A lone tryptophan on a β-strand marks one edge of a site otherwise made of helices and loop. The target is an ABM domain-containing protein from Sphingomonadaceae, and the binder is a nanobody. All structures and binding outcomes here come from computational prediction, not measurement.

Target: MAIGAFVTLTPKVGAAAELLERTVDVIADVRTEPGNLMSVTLRDPDQPEKIFLFEIYRDQAAIAAHKVAAHSVEKGPAVHALFGEPLHTAWFETVDWPEDPRS

Starting nanobody: QVQLQESGGGLVQAGGSLRLSCAASAANFSRYDFGWYRQAPGKERAAAAAATSAGATYAADSVKGRFTISRDNAKNTVYLQMNSLKPEDTAVYYCAAASYSDWLTQYWGQGTQVTVSS

Folding the sequences together gives this model.
């Protein structure tokens, strides 16, 4: 059973474009993690300043690996500096989904 | 918001063991994910082990079976038990933390040196 994450990023006033750019950059690295099955950066037209992520991880060990990945060390501080509010993550368990779309 | 202090490093012979400690000052310690990174001379900092607030653990392939991360919520302390140490394990070891809801690790300790002699 895989684990889903829906992440909401709220930038500082004036920082939305830079936060989006840096988020897209780090998400490319996240997709290289063996335990990351899917990561998608999303916008909500009704909340244009916010950035959303939808991700699926193989299991809890994959999430632990994600938290300590090298790109977190390298790129995390610059991303965190642009947050106007603490980020929020809602966690889910998958019930049904197709095979890993990247395999 | 979170301060991390590592201890327990030192010199040890190959095949030996050490236990590193990371004391965390956090209002809600049980809701934090923790990790241990290491940086060998001339190398980039790399993850060695991690533990989520949900109890899942990770260990890098190079240390799997030899290193065990654990946490004591009553003492606000994270441990790294290092067994069967090799000279290749010589590095500065860093404790790191992120809140449960945080996507990326955001807090770091100052590091503790581990030296494994052959």
């Amino acid at each position: 059973m895989a684990i889903g994450a829906f992440v909401t990023l709220t930038p500082k006033v004036g920082a939305a474009a830079e936060l989006l750019e840096r988020t897209v950059d780090v998400i490319a690295d996240v997709r290289t993690e063996p335990g990351n099955l899917m990561s998608v950066t999303l916008r909500d037209p009704d909340q244009p300043e916010k950035i959303f992520l939808f991700e699926i991880y193989r299991d809890q060990a994959a999430i632990a690996a994600h938290k300590v990945a090298a790109h977190s060390v390298e790129k995390g501080p610059a991303v965190h500096a642009l947050f106007g509010e603490p980020l929020h993550t809602a966690w889910f368990e998958t019930v049904d989904w197709p095979e890993d779309p990247r395999s | 918001q979170v301060q991390l202090q590592e201890s327990g490093g030192g010199l040890v012979q190959a095949g030996g063991s050490l236990r590193l400690s990371c004391a965390a000052s956090a209002a809600n310690f049980s809701r934090y994910d923790f990790g241990w990174y290491r940086q060998a001379p001339g190398k980039e900092r790399a993850a060695a082990a991690a533990a989520t607030s949900a109890g899942a653990t990770y260990a890098a392939d190079s240390v799997k079976g030899r290193f065990t991360i654990s946490r004591d919520n009553a003492k606000n302390t994270v441990y790294l038990q290092m067994n069967s140490l090799k000279p290749e394990d010589t590095a500065v070891y860093y404790c790191a933390a992120a809140s449960y809801s945080d996507w990326l690790t955001q807090y770091w300790g100052q590091g503790t040196q581990v030296t494994v002699s052959s």

Numbering is sequential along each chain, with no antibody scheme applied. Each round mutates the baseline, the best design so far. The starting nanobody has no reliably modelled position on the target.

Round 1 mutates Ala50 to Gly and Tyr58 to His in CDR2, and Tyr100 to Phe and Ser101 to Gly in CDR3. The variant probably binds less strongly, by prediction. Neither design docks convincingly, so contacts offer no explanation.

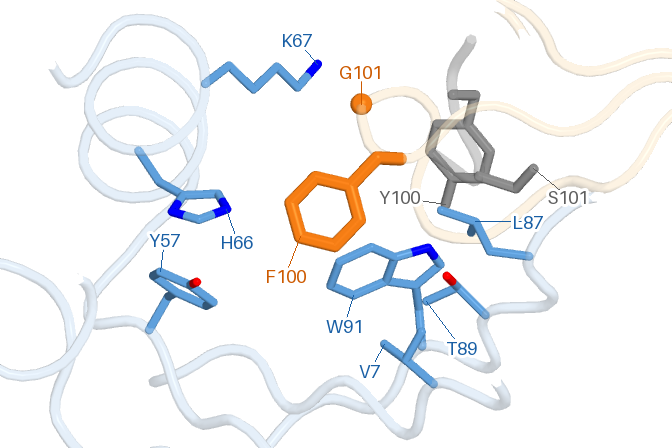
Tyr100 to Phe and Ser101 to Gly near target Lys67, Thr89 and Trp91, with old side chains gray, new ones orange and target residues blue. The close-ups each come from a single predicted structure, whose polar contacts are dashed; some don't hold up in repeat predictions, and the text doesn't count them.

Round 2 mutates Asp33 to Ser in CDR1 and Ala56 to Tyr in CDR2. Judged against the baseline, the predicted hold is looser. A charge goes and a ring arrives, but the placement remains too uncertain to interpret.

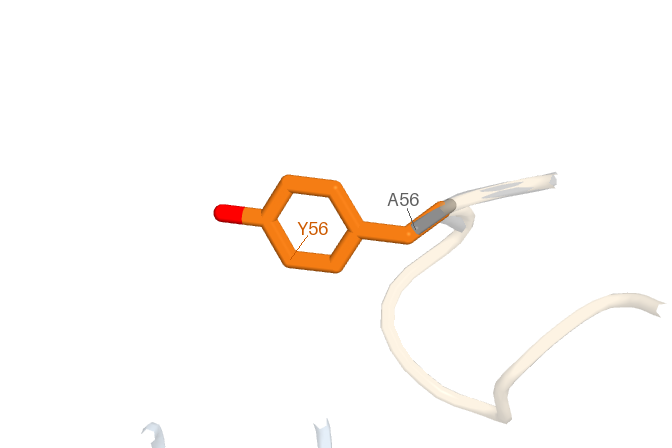
Ala56 to Tyr, with the old binder laid onto the new pose and no target residue close enough to draw.

Round 3 mutates Ser101 to Gly alone. Its computed affinity exceeds the baseline's. A credible pose emerges, with the Gly101 backbone hydrogen-bonded to target Thr89. Glycine's flexibility may let CDR3 settle, a benefit apparently masked by the other mutations in round 1. Gly101 is carried forward.

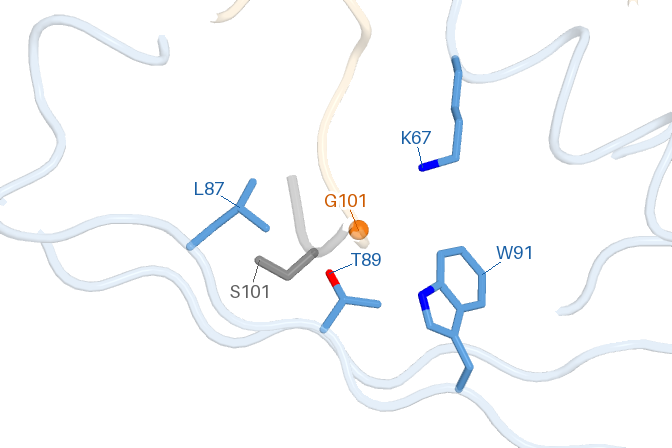
Ser101 to Gly near target Lys67, Leu87, Thr89 and Trp91.

Round 4 mutates Leu104 to Phe in CDR3. In the model, the variant seems to bind less strongly than the baseline. Leucine lies against target Val68 and shares a backbone hydrogen bond with target Lys67. With phenylalanine the pose becomes uncertain, perhaps because a rigid ring fits this arrangement poorly.

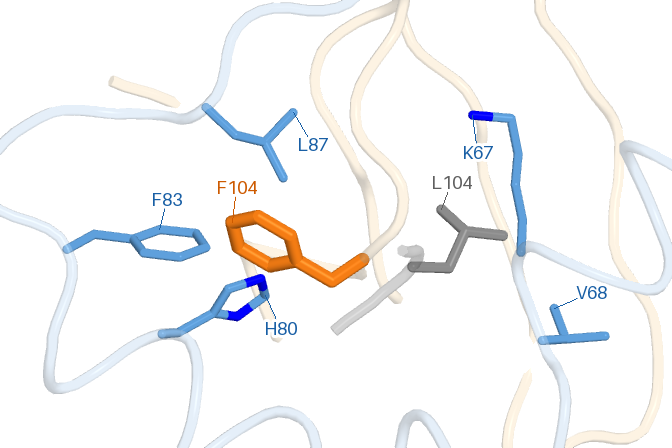
Leu104 to Phe, laid onto the earlier pose, near target Lys67, Val68 and His80.

Round 5 mutates Leu104 to Tyr. Taken alone, this mutation is predicted to bind far less tightly. The leucine contacts again give way to an unsettled pose, so neither ring seems a direct substitute in this background.

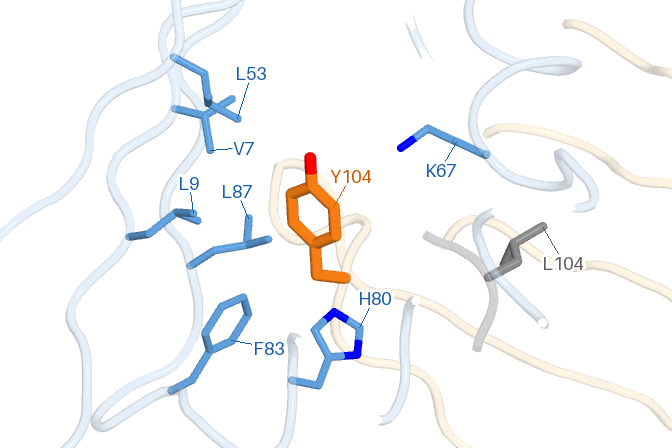
Leu104 to Tyr, laid onto the earlier pose, near target Lys67, His80, Phe83 and Leu87.

Round 6 mutates Ala56 to Ile, Tyr58 to Asn, Tyr100 to Leu and Trp103 to Thr. Predicted binding is much weaker. In the baseline, these positions respectively meet target Gln60, the Ala64–Ala65–Val68 helix face, Trp91, and a patch including Val26, His66 and Lys67. Three aromatic rings go at once and no dependable pose remains, so the blame cannot be divided.

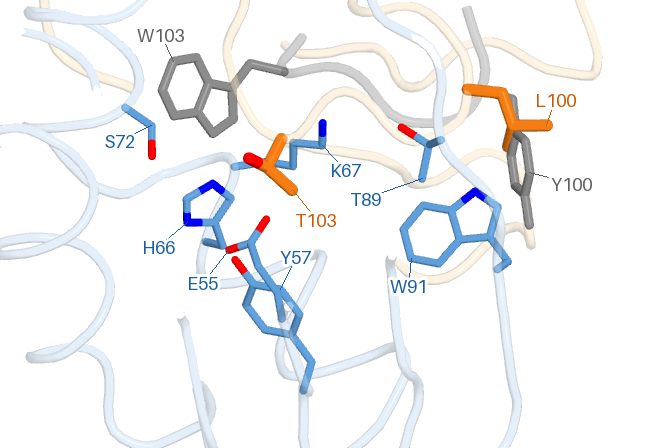
Trp103 to Thr and Tyr100 to Leu near target His66, Lys67 and Trp91.

Round 7 mutates Trp103 to Gln in CDR3. Against the baseline, the modelled hold is far looser. The indole contacts target Val26, His66, Lys67, Ser72 and Gly76, and hydrogen-bonds to His66. Glutamine offers polar groups but no broad nonpolar face, and the pose dissolves. At this stage the tryptophan appears to be an anchor.

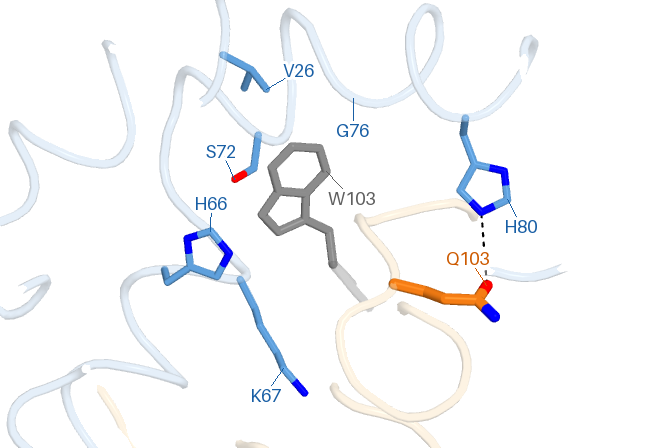
Trp103 to Gln near target Val26, His66, Ser72 and Gly76.

Round 8 mutates Tyr58 to Trp and Leu104 to Tyr. The expected affinity exceeds the baseline's. Trp58 covers the same target Ala64, Ala65 and Val68, whose short side chains leave room for a wide ring. Tyr104 lies on target Gly76 and Pro77, away from leucine's old partners. Binder Ala50 gains target Ala64 and Val68, Trp103 trades target Lys67 for Leu87, and Gly101 loses its bond.

Tyr104 alone fared badly, so its value seems to depend on Trp58 and the rearranged CDR3. Both are carried forward.

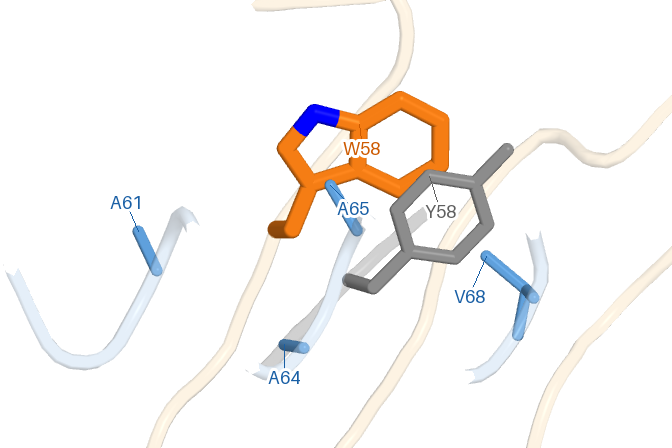
Tyr58 to Trp near target Ala61, Ala64, Ala65 and Val68.

Round 9 mutates Ala56 to Gly and Thr57 to Tyr in CDR2. The variant is predicted to bind about as strongly as the baseline. Glycine gives up close contact with target Gln60, and tyrosine, like threonine, only grazes target Ala61 and Ala64. Binder Tyr100 and Gly101 regain target Trp91 and Thr89 without net benefit.

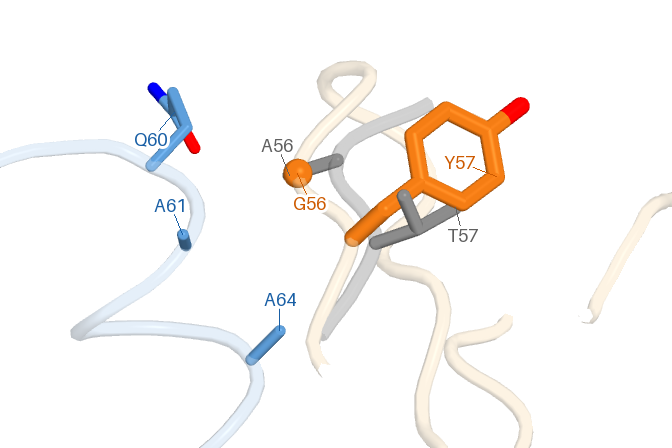
Ala56 to Gly and Thr57 to Tyr near target Gln60, Ala61 and Ala64.

Round 10 mutates Ala56 to Gly and, in CDR3, Thr105 to Met. The variant may well bind more tightly, the model suggests. Threonine only brushes target His80, whereas the long, flexible methionine reaches target Lys67 and Val68. Binder Gln106 also gains a hydrogen bond to His80. Gly56 makes little contact, so methionine is the likelier contributor, though it is not tested alone. Both join the baseline.

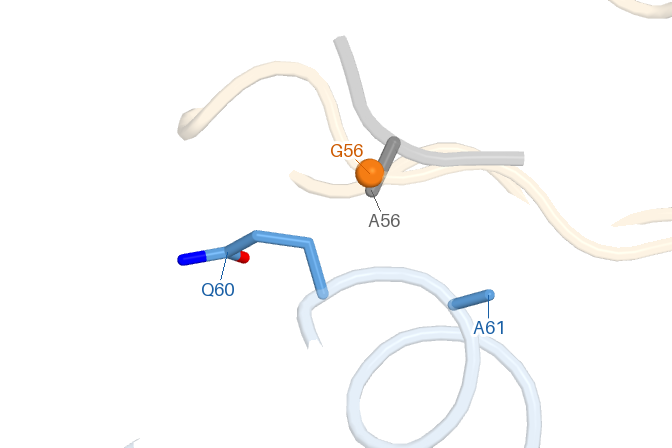
Ala56 to Gly near target Gln60 and Ala61.

Round 11 mutates Trp58 to Tyr and Gly101 to Arg. The modelled variant probably binds less strongly. Tyrosine meets the same three helix residues with a smaller ring. Arg101 bonds to target Thr89 through its backbone, which needs no arginine, while binder Trp103 loses target Leu9. Reduced nonpolar burial may outweigh the new backbone bonds, including those from binder Tyr100.

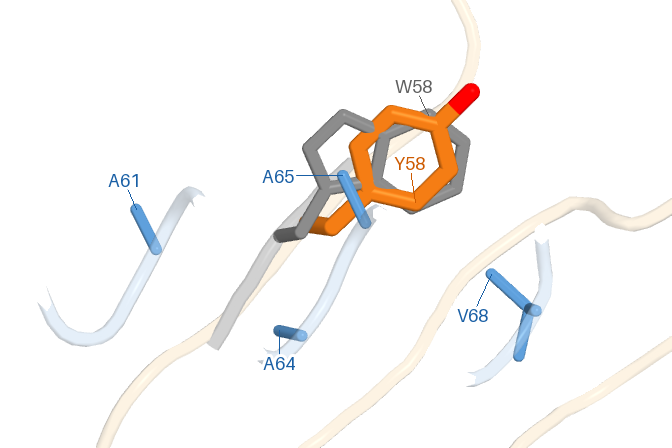
Trp58 to Tyr near target Ala64, Ala65 and Val68.

Round 12 mutates Met105 to Leu. Judged against the baseline, the predicted hold is neither firmer nor looser. Leucine keeps target Val68 but loses Lys67, while binder Trp103 gains target Gly76 and His80. Either aliphatic side chain seems adequate, and methionine stays.

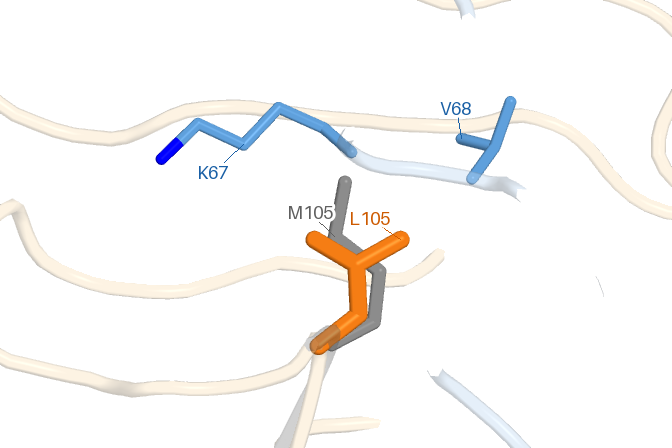
Met105 to Leu near target Lys67 and Val68.

Round 13 mutates Trp58 to Tyr, Ser99 to Arg, Trp103 to Gly and Gln106 to Arg. The computed affinity roughly equals the baseline's. Trp103 by now fills a hydrophobic pocket of target Leu9, Val26, Leu53, Val79 and Leu87, yet glycine replaces this with just a backbone bond to target His80. Tyr58 keeps its partners, neither arginine engages firmly, and framework Trp108 gains target Val73. The contacts do not explain why vacating the pocket costs so little.

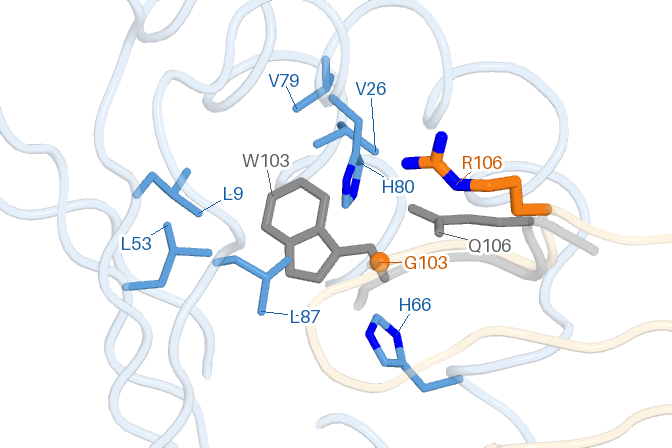
Trp103 to Gly and Gln106 to Arg near target Leu9, Val26, His80 and Leu87.

Round 14 mutates Thr52 to Leu in CDR2 and Trp103 to Asn. Predicted binding seems about as strong as the baseline's. Leucine adds target Lys67 to threonine's partners, Ile63 and Ala64, while asparagine makes only glancing contacts. Binder Trp108 again reaches target Val73. Unlike in round 7, the interface may now have enough support elsewhere to spare the indole.

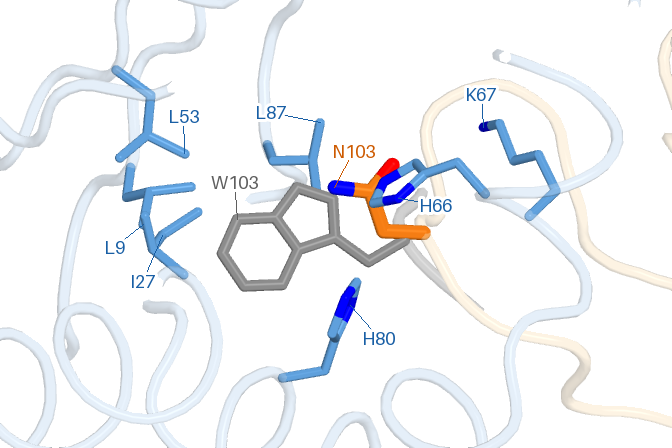
Trp103 to Asn near target Leu9, Leu53, His80 and Leu87.

Round 15 mutates Asp102 to Glu in CDR3. Taken alone, this is expected to bind about as tightly. A backbone bond to target Lys67 gives way to a hydrogen bond with target His80, while binder Gln106 loses its own bond to that histidine. The exchanges may simply cancel.

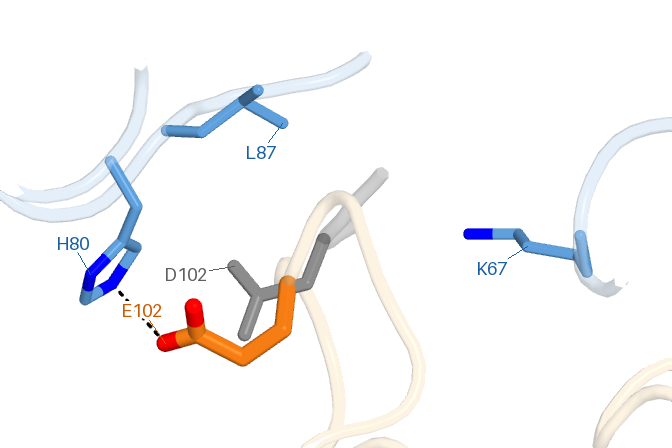
Asp102 to Glu near target Lys67, His80 and Leu87.

Round 16 mutates Tyr100 to Asp and Gly101 to Arg. The variant probably binds as strongly, by prediction. The tyrosine now only skims target Thr89 and Trp91, so there is little to lose. Asp100 forms a backbone bond to target Lys67, and Arg101 lightly touches target Pro86 and Leu87. Neither charge finds a salt bridge.

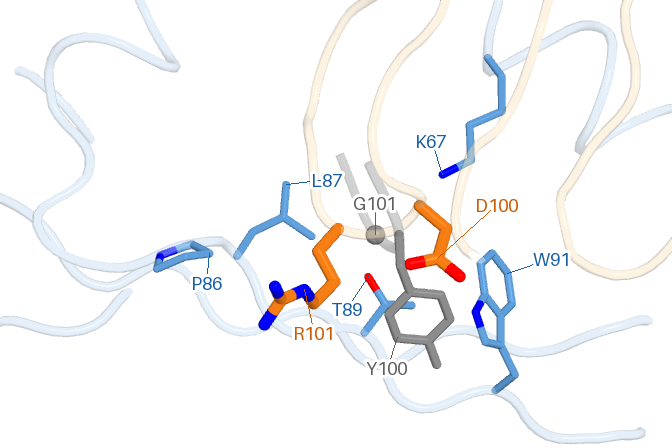
Gly101 to Arg and Tyr100 to Asp near target Lys67, Pro86, Leu87 and Trp91.

Round 17 mutates Ala98 to Gln in CDR3. Against the baseline, the modelled hold is firmer. Alanine has no lasting contact and glutamine only grazes target Lys67, so the effect is probably indirect, through loop shape. Binder Asp102 settles against target His80, and Trp103 gains target Gly76 and a backbone bond to Ser72, although binder positions 104 to 106 each lose a contact. Gln98 is carried forward.

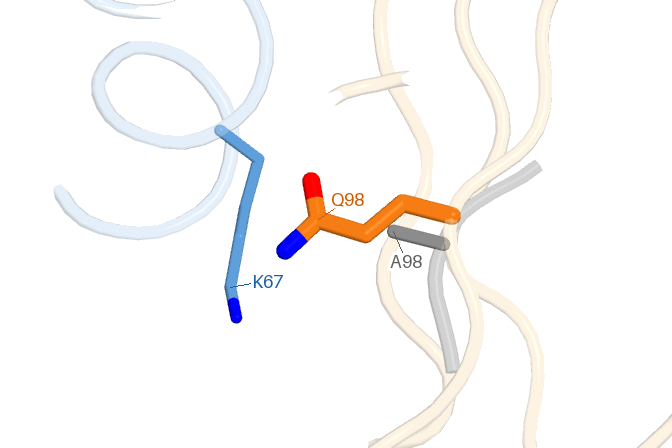
Ala98 to Gln near target Lys67.

Round 18 mutates Ala54 to Met in CDR2, and Ser99 to Asp, Asp102 to Ala and Trp103 to Pro in CDR3. The predicted affinity exceeds the baseline's. Where Ala54 hardly reaches target Gln60, methionine spans target Gln60, Ile63 and Trp91. Position 99 stays clear of the target, and Ala102 retains target His80. Proline leaves the deep pocket but keeps target Gly76, His80, Phe83 and Leu87.

Added nonpolar contact and a stiffer loop are plausible reasons, though no mutation is isolated. All four join the baseline.

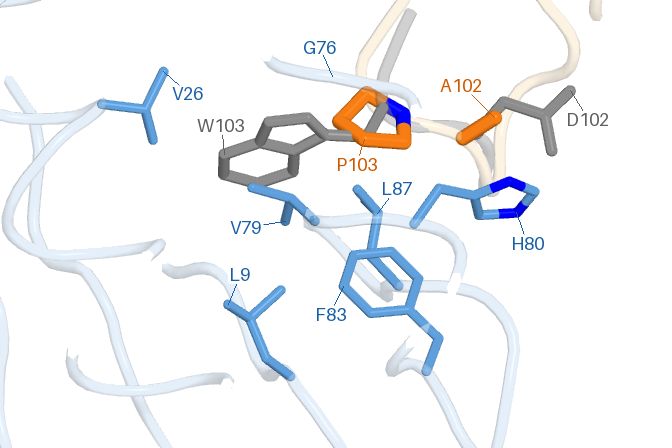
Trp103 to Pro and Asp102 to Ala near target Gly76, His80, Phe83 and Leu87.

Round 19 mutates Pro103 to Ala and Tyr104 to Arg. The variant seems to bind less strongly in the model. Alanine gains backbone bonds to target Ser72 and His80 but loses packing against Gly76 and Leu87. Arginine keeps tyrosine's partners, target Gly76, Pro77 and His80, without a flat ring to cover them. Binder Ala102 and Met105 also lose contacts. Lost rigidity or poorer packing could be responsible.

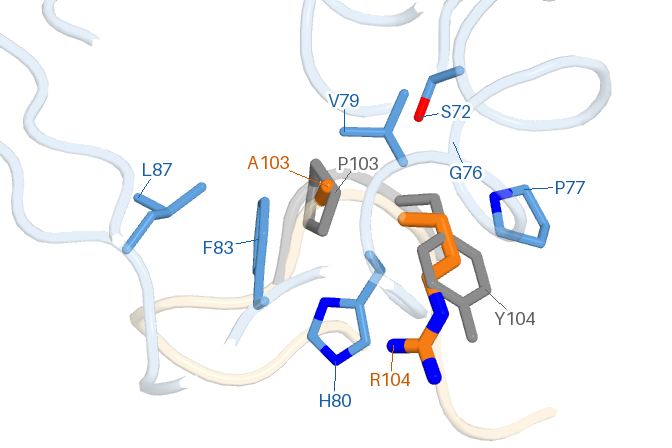
Pro103 to Ala and Tyr104 to Arg near target Gly76, Pro77 and His80.

The round 18 design is the overall best, with a confidently modelled interface and predicted binding far stronger than the start's.

Final nanobody: QVQLQESGGGLVQAGGSLRLSCAASAANFSRYDFGWYRQAPGKERAAAAAATSMGGTWAADSVKGRFTISRDNAKNTVYLQMNSLKPEDTAVYYCAAQDYGAPYMQYWGQGTQVTVSS

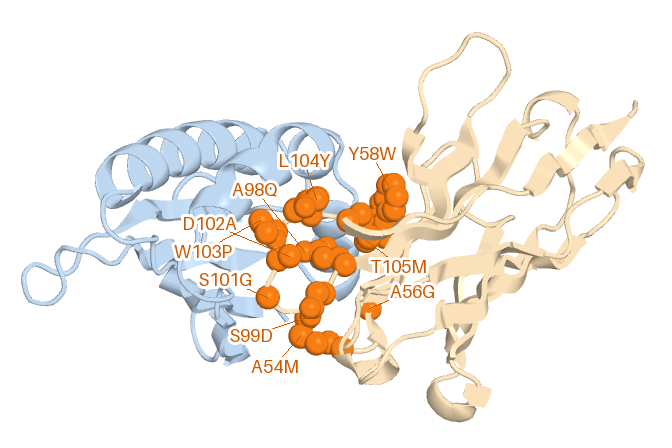
The final complex, target pale blue and binder pale orange, with side chains that differ from the start as orange spheres.

The predictions favor broad nonpolar coverage of this target's helices. Target Ala64, Ala65 and Val68 suit a large aromatic at binder position 58, supported by small Ala47 and Ala50 and by Thr52. Binder Met54 extends the patch to target Ile63 and Trp91, and framework Tyr37 and Trp108 cover target Val73. Target Lys67 takes a salt bridge from binder Asp33 and aliphatic contact from Met105, where leucine scores no worse.

In CDR3, the predictions favor glycine at 101, finally backbone-bonded to target Leu87, and glutamine at 98, apparently for loop shape. Compact Ala102 and Pro103 sit around target His80, with Tyr104 over target Gly76 and Pro77. Filling the deep pocket appears optional once the rest is established. The models argue against removing an aromatic anchor before then, adding a ring at 104 without Trp58, or replacing Pro103 and Tyr104 together, and extra hydrogen bonds alone are a poor guide to predicted affinity.